# Nanobody variants against Ferroplasma ribonuclease P protein component 1

Target sequence: MNANEVYLMEFIGKNITVKNSHNIKNVGIKGKLIDETKNMMYIWNGSKICSIQKSGTIFGIEFNEGAHYDINGDAILIKPEDRTKEKRKIYKKLRGYESR

Starting nanobody sequence: EVKLVESGGGLVQPGGSLRLSCAASGFTFSTATVAWYRQTPGKQRDLVADIFITGYTYYGDSVKGRFTISRDNTKNTVYLQMNSLKPEDTAVYYCTALAPPSATSSLAIRSWGQGTQVTVSS

Computed backbone of the complex, before any changes:
């Protein structure tokens, strides 16, 4: 699976880590993704639910066989159920050209 | 220009040790999560170890307990101490940096070094 196709996958139930963030206190939060909205990831860290803004955050998501992918949260400010039909919007953002 | 330059690879016998270094320039090192990945021919790059800007570390299961990642922000350098090396550790090892998402266009989300070969063989 190429790195861009992972953005269309279901993330619920996957091991997820906050790899970097403008909100520095979130960096290093790790656990299972238990819920996702347009703007938020909800991560169970073993003791509490951590509410993490997608914007300004890079997530590491682990899939089966230990495959690890970096996810730019700014590219997925979209309801999870809408990501497949919005794939062109996601891929445009990942190619790194931004409107001014 | 972003530059990540790995060094310290080589040929070592099973059970031996190596220390990899990665010199970073062209970006604000202290704001980047830095990591080591490794790759064998025909396979994707695998995470070996992360070290976050907070100092927290995470390791791949196959290297946990044998490898130690560290960083020195005053020297813009990340290290990987590899102990108890096994033939399965043979790979090209890449240093990589992962900026915050709103980093400038001069730093990609993840920047890679050129790699250093580690070969564990008797």
């Amino acid at each position: 699976m190429n790195a861009n196709e992972v953005y269309l996958m279901e993330f619920i139930g996957k091991n997820i880590t906050v790899k970097n963030s403008h909100n520095i206190k979130n960096v290093g939060i790790k656990g299972k993704l238990i819920d996702e909205t347009k703007n938020m990831m909800y991560i169970w860290n073993g003791s509490k639910i951590c509410s993490i803004q997608k914007s300004g955050t890079i997530f590491g998501i682990e899939f089966n066989e230990g495959a690890h992918y970096d996810i730019n949260g700014d590219a997925i400010l979209i309801k999870p159920e809408d990501r497949t039909k919005e794939k062109r919007k996601i891929y445009k953002k990942l190619r790194g050209y931004e409107s001014r | 220009e972003v530059k990540l330059v790995e060094s310290g690879g080589g040929l070592v016998q099973p059970g031996g040790s190596l220390r990899l270094s990665c010199a970073a320039s062209g970006f604000t090192f202290s704001t980047a999560t830095v990591a080591w990945y490794r790759q064998t021919p025909g396979k994707q790059r695998d995470l070996v170890a992360d070290i976050f800007i907070t100092g927290y570390t995470y390791y791949g299961d196959s290297v946990k307990g044998r490898f130690t990642i560290s960083r020195d922000n005053t020297k813009n350098t990340v290290y990987l101490q590899m102990n108890s090396l096994k033939p399965e550790d043979t790979a090209v090892y890449y240093c990589t940096a992962l900026a915050p998402p709103s980093a400038t266009s001069s730093l990609a989300i993840r920047s890679w070094g050129q790699g250093t070969q580690v070969t564990v063989s008797s």

Numbering is sequential along each chain, without an antibody scheme. The site centred on the target's strands, where charged Lys19, Lys30 and Asp70 lay alongside hydrophobic Ile58, with Ile24 and Val27 nearby. All three binding loops of the nanobody (CDR1, CDR2 and CDR3) reached this surface.

All structures and outcomes here were computed, and none was tested experimentally.

## Threonine 33 to valine and tyrosine 58 to lysine

The binder's Thr33 (CDR1) hydrogen-bonded to the backbone of target Lys19, and its Tyr58 (CDR2) rested against target Lys30. The double substitution was predicted to bind more weakly than the start. No reliable pose emerged, but a lost hydroxyl or repulsion between lysines could have been responsible.

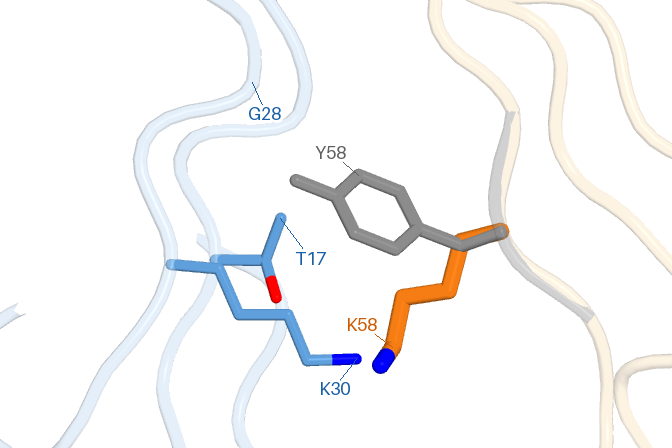
Tyrosine 58 (gray) to lysine (orange), overlaid on the earlier pose, with target Thr17, Gly28 and Lys30 (blue). These views use one predicted model apiece and draw its polar contacts as dashes; a bond that most other predictions lack is treated as absent in the text.

## Tyrosine 58 to aspartate

Here only the ring against target Lys30 was replaced. This variant was predicted to bind far more tightly and became the running best. Asp58 kept the contact and added a salt bridge, suggesting that this lysine favored an opposite charge.

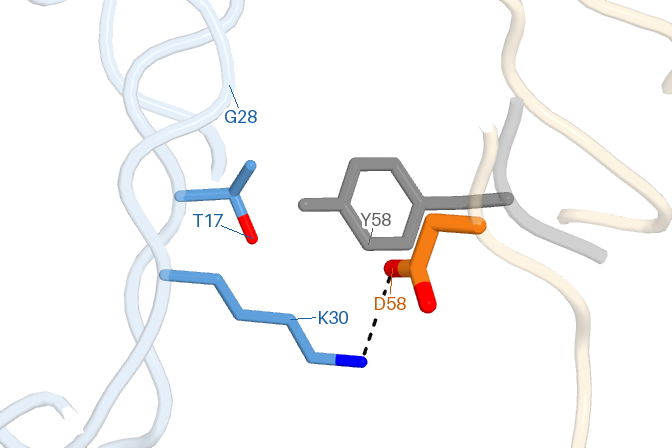
Tyrosine 58 to aspartate, with target Thr17, Gly28 and Lys30.

## Threonine 33 to leucine and aspartate 58 to tyrosine

These substitutions replaced the partners of the target's Lys19 backbone and Lys30 side chain. Predicted binding was far weaker, with no dependable pose. Restoring tyrosine could alone explain that, so leucine's effect remained unknown.

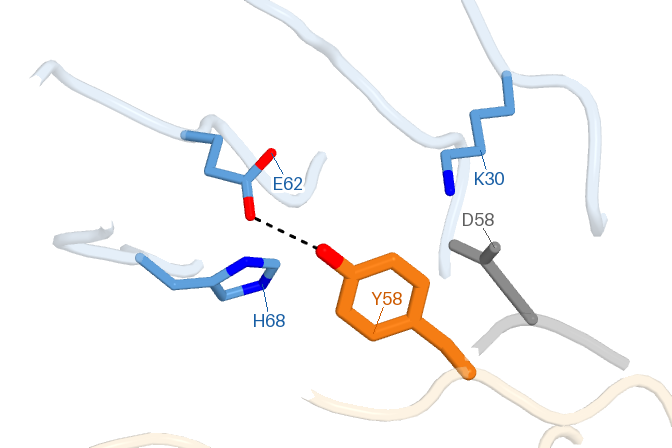
Aspartate 58 to tyrosine, with target Lys30, Glu62 and His68.

## Alanine 99 to asparagine

Ala99 in CDR3 only grazed target Asn20 and Ile58. Predicted binding was essentially unchanged, so alanine stayed. Asparagine remained just as peripheral, although the neighbouring binder Pro100 gained contact with target Ser21 and His22.

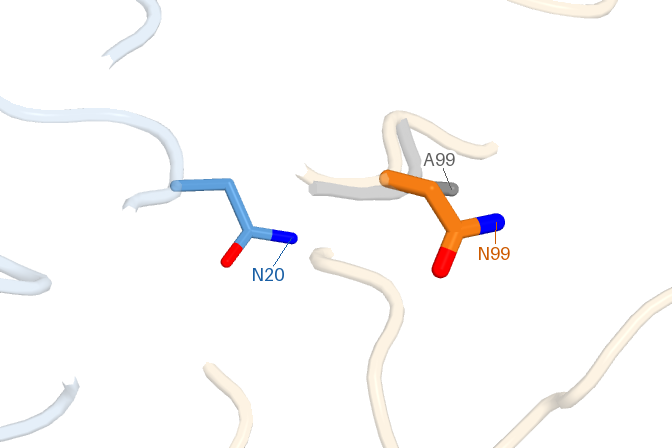
Alanine 99 to asparagine, with target Asn20.

## Proline 100 to aspartate

Pro100 in CDR3 lay against target Asn20. The variant was predicted to bind about as tightly and was not kept. Aspartate merely brushed target Asn20 and His22, suggesting that proline's packing contributed little.

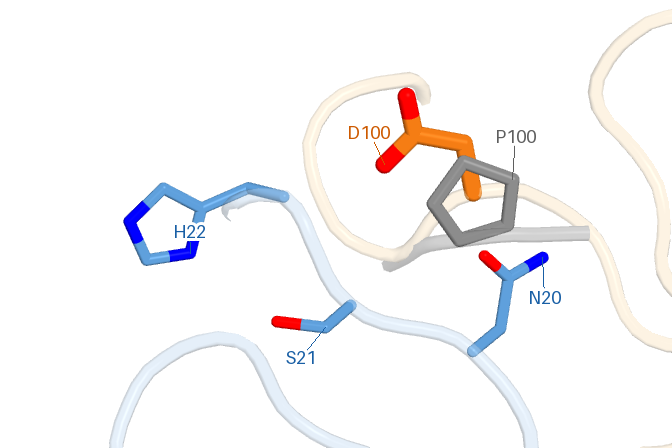
Proline 100 to aspartate, with target Asn20, Ser21 and His22.

## Leucine 107 to tyrosine

Leu107 in CDR3 touched target Gly96 and Tyr97. Modelled binding held level, and leucine remained. The tyrosine met target Asn72, Leu94 and Tyr97, apparently an even trade.

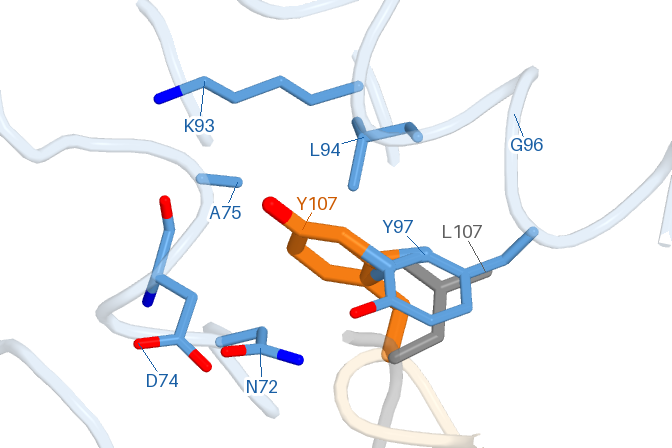
Leucine 107 to tyrosine, with target Asn72, Leu94, Gly96 and Tyr97.

## Phenylalanine 52 to histidine and proline 101 to valine

Phe52 in CDR2 covered target Thr17, Lys19, Val27 and Gly28, while Pro101 in CDR3 met target Gly56 and Ile58. The variant was predicted to bind far more weakly and could not be placed reliably. A more polar ring, a looser loop or both may have disrupted packing.

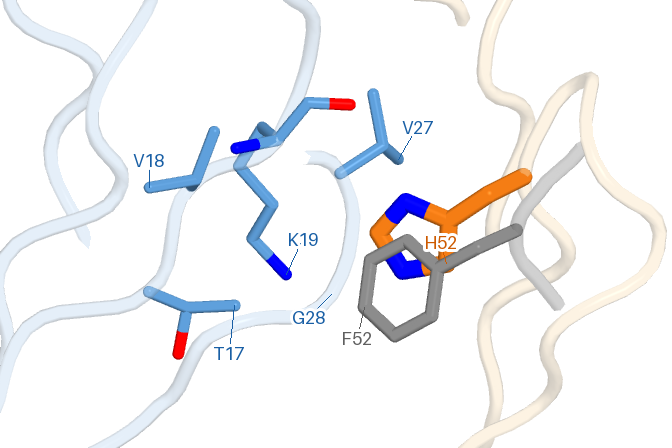
Phenylalanine 52 to histidine, with target Thr17, Lys19, Val27 and Gly28.

## Aspartate 50 to asparagine

Asp50 in CDR2 formed a salt bridge with target Lys19. With asparagine, predicted binding weakened sharply and the pose became uncertain. Because asparagine is similar in size but neutral, the charge probably mattered.

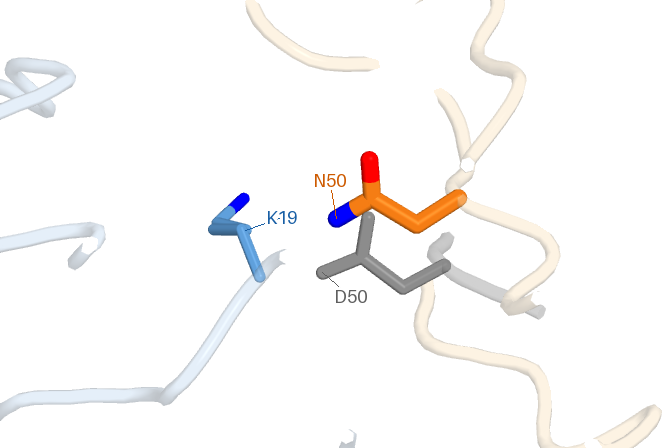
Aspartate 50 to asparagine, with target Lys19.

## Tyrosine 56 to arginine

Tyr56 in CDR2 had no consistent target contact. The arginine variant was predicted to bind more tightly, and Arg56 joined Asp58 in the running best. It hydrogen-bonded to the backbone of target Gly28, plausibly because its long, flexible side chain could bring a donor within reach.

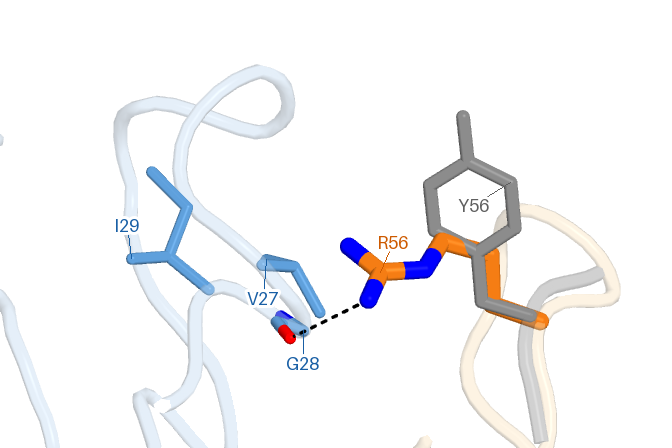
Tyrosine 56 to arginine, with target Val27, Gly28 and Ile29.

## Isoleucine 109 to proline

Ile109 in CDR3 scarcely reached target Glu98. The substitution left predicted binding much the same and was dropped. Proline found no lasting partner, consistent with a marginal position.

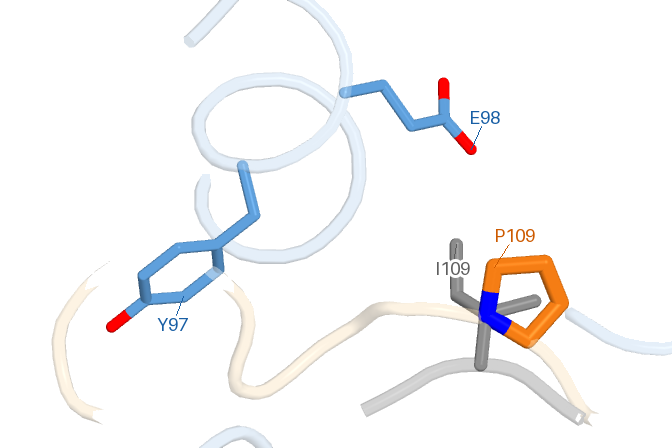
Isoleucine 109 to proline, with target Tyr97 and Glu98.

## Serine 106 to tryptophan

Ser106 in CDR3 touched target Tyr97 and hydrogen-bonded to target Arg100. Computed binding was similar, so serine stayed. Tryptophan lay against target Asp74 and Tyr97 and made a backbone hydrogen bond to target Asn72, perhaps only offsetting the bond it lost.

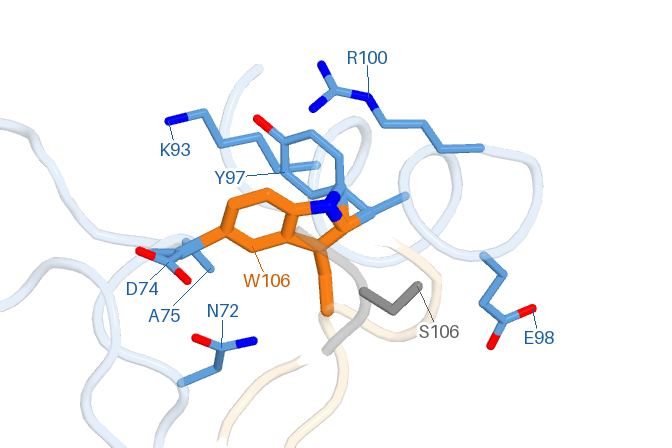
Serine 106 to tryptophan, with the old binder overlaid on the new pose, near target Asn72, Asp74, Tyr97 and Arg100.

## Phenylalanine 52 to isoleucine

This time the ring covering target Thr17, Lys19, Val27 and Gly28 was replaced alone. The variant was predicted to bind far more weakly and lacked a trustworthy pose. Isoleucine is also hydrophobic, so the patch probably needed phenylalanine's broad, flat shape.

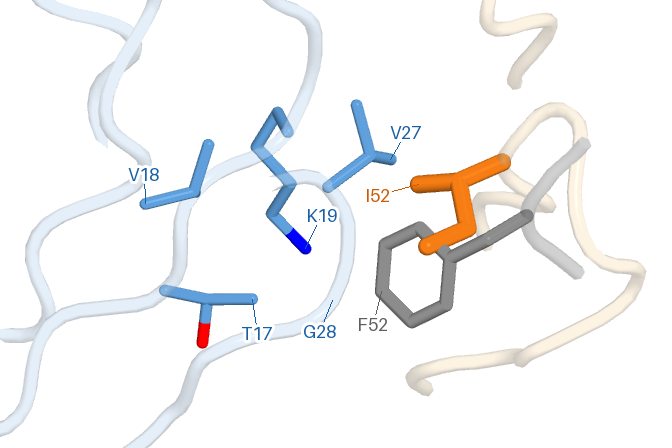
Phenylalanine 52 to isoleucine, with target Thr17, Lys19, Val27 and Gly28.

## Threonine 54 to asparagine and serine 106 to leucine

Thr54 in CDR2 grazed target Ile24, while the binder's Ser106 engaged target Tyr97 and Arg100. The variant was predicted to bind more tightly, and both substitutions entered the running best.

Asn54 packed against target Ile24 and hydrogen-bonded to the backbones of that residue and Val27, a role suited to an amide. Leu106 contacted target Asp74, Ala75 and Lys93, with a backbone hydrogen bond to target Asn72. Either substitution, or both, could have supplied the gain.

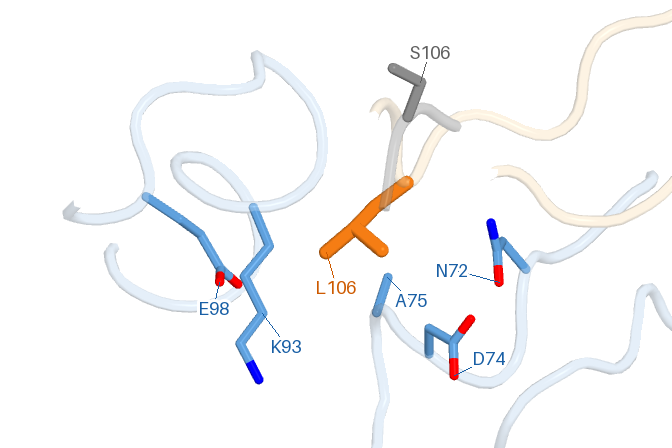
Serine 106 to leucine, with the old binder overlaid on the new pose, near target Asn72, Asp74, Ala75 and Lys93.

## Asparagine 54 to tyrosine

The binder's Asn54 bridged the target backbone at Ile24 and Val27. With tyrosine, the nanobody was predicted to bind more weakly. The ring still touched Ile24 but made neither hydrogen bond, suggesting that those bonds mattered more than bulk.

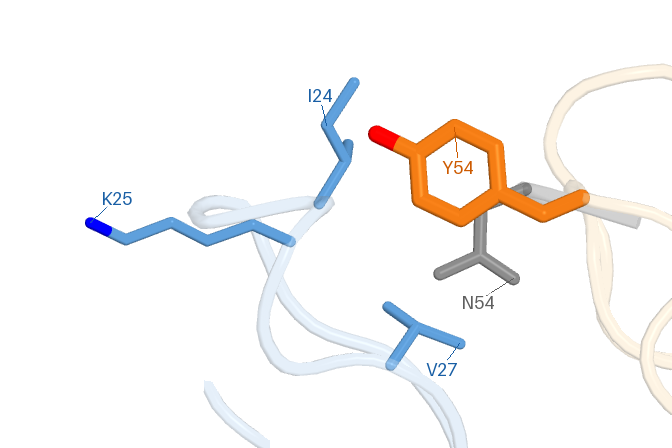
Asparagine 54 to tyrosine, with target Ile24, Lys25 and Val27.

## Leucine 107 to isoleucine

The binder's Leu107 now rested on target Leu94. Predicted binding hardly moved, and leucine was retained. Isoleucine touched target Arg95 instead, again suggesting a tolerant position.

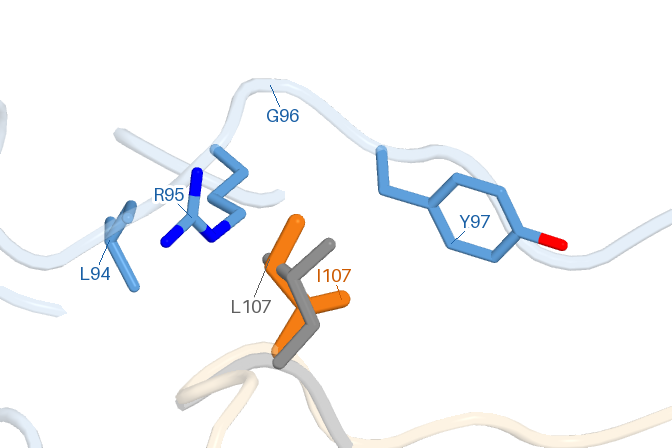
Leucine 107 to isoleucine, with target Leu94, Arg95, Gly96 and Tyr97.

## Arginine 110 to aspartate

Arg110 in CDR3 formed a salt bridge with target Asp70 but sat near the like-charged target Lys19. The charge-reversed variant was predicted to bind more weakly. Asp110 lost the bridge and lay near target Glu98, penalties that likely outweighed new contacts elsewhere with Lys19.

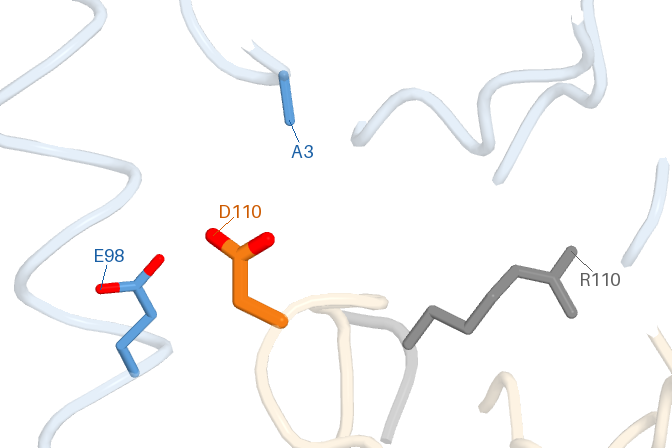
Arginine 110 to aspartate, with the old binder overlaid on the new pose, near target Ala3 and Glu98.

## The overall best design

The best design carried Asn54, Arg56, Asp58 and Leu106. It was predicted to bind far more tightly than the start, with a confidently modelled interface.

Final sequence: EVKLVESGGGLVQPGGSLRLSCAASGFTFSTATVAWYRQTPGKQRDLVADIFINGRTDYGDSVKGRFTISRDNTKNTVYLQMNSLKPEDTAVYYCTALAPPSATSLLAIRSWGQGTQVTVSS

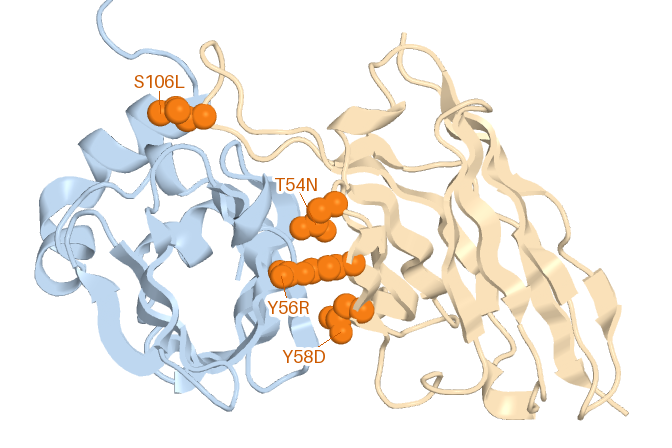
The final complex, with the target pale blue, the binder pale orange and substituted side chains as orange spheres.

## What the predictions favored

In CDR2, the predictions favored aspartates at 50 and 58, facing target Lys19 and Lys30, and phenylalanine at 52. They also favored side chains able to hydrogen-bond to the target backbone: asparagine at 54 and arginine at 56, whose final partner was target Val27.

In CDR3, arginine was preferred at 110, opposite target Asp70. Leu106 fitted but was never tested alone, and single substitutions at binder positions 99, 100, 106, 107 and 109 made little difference. The binder's Thr31, Thr33, Leu98 and Pro101 supplied further hydrogen bonds, though their individual contributions were not isolated.

The changes to avoid, by these predictions, were neutralizing the binder's Asp50, returning 58 to tyrosine, replacing the phenyl ring at 52, trading hydrogen bonds for bulk at 54 and reversing the charge at 110.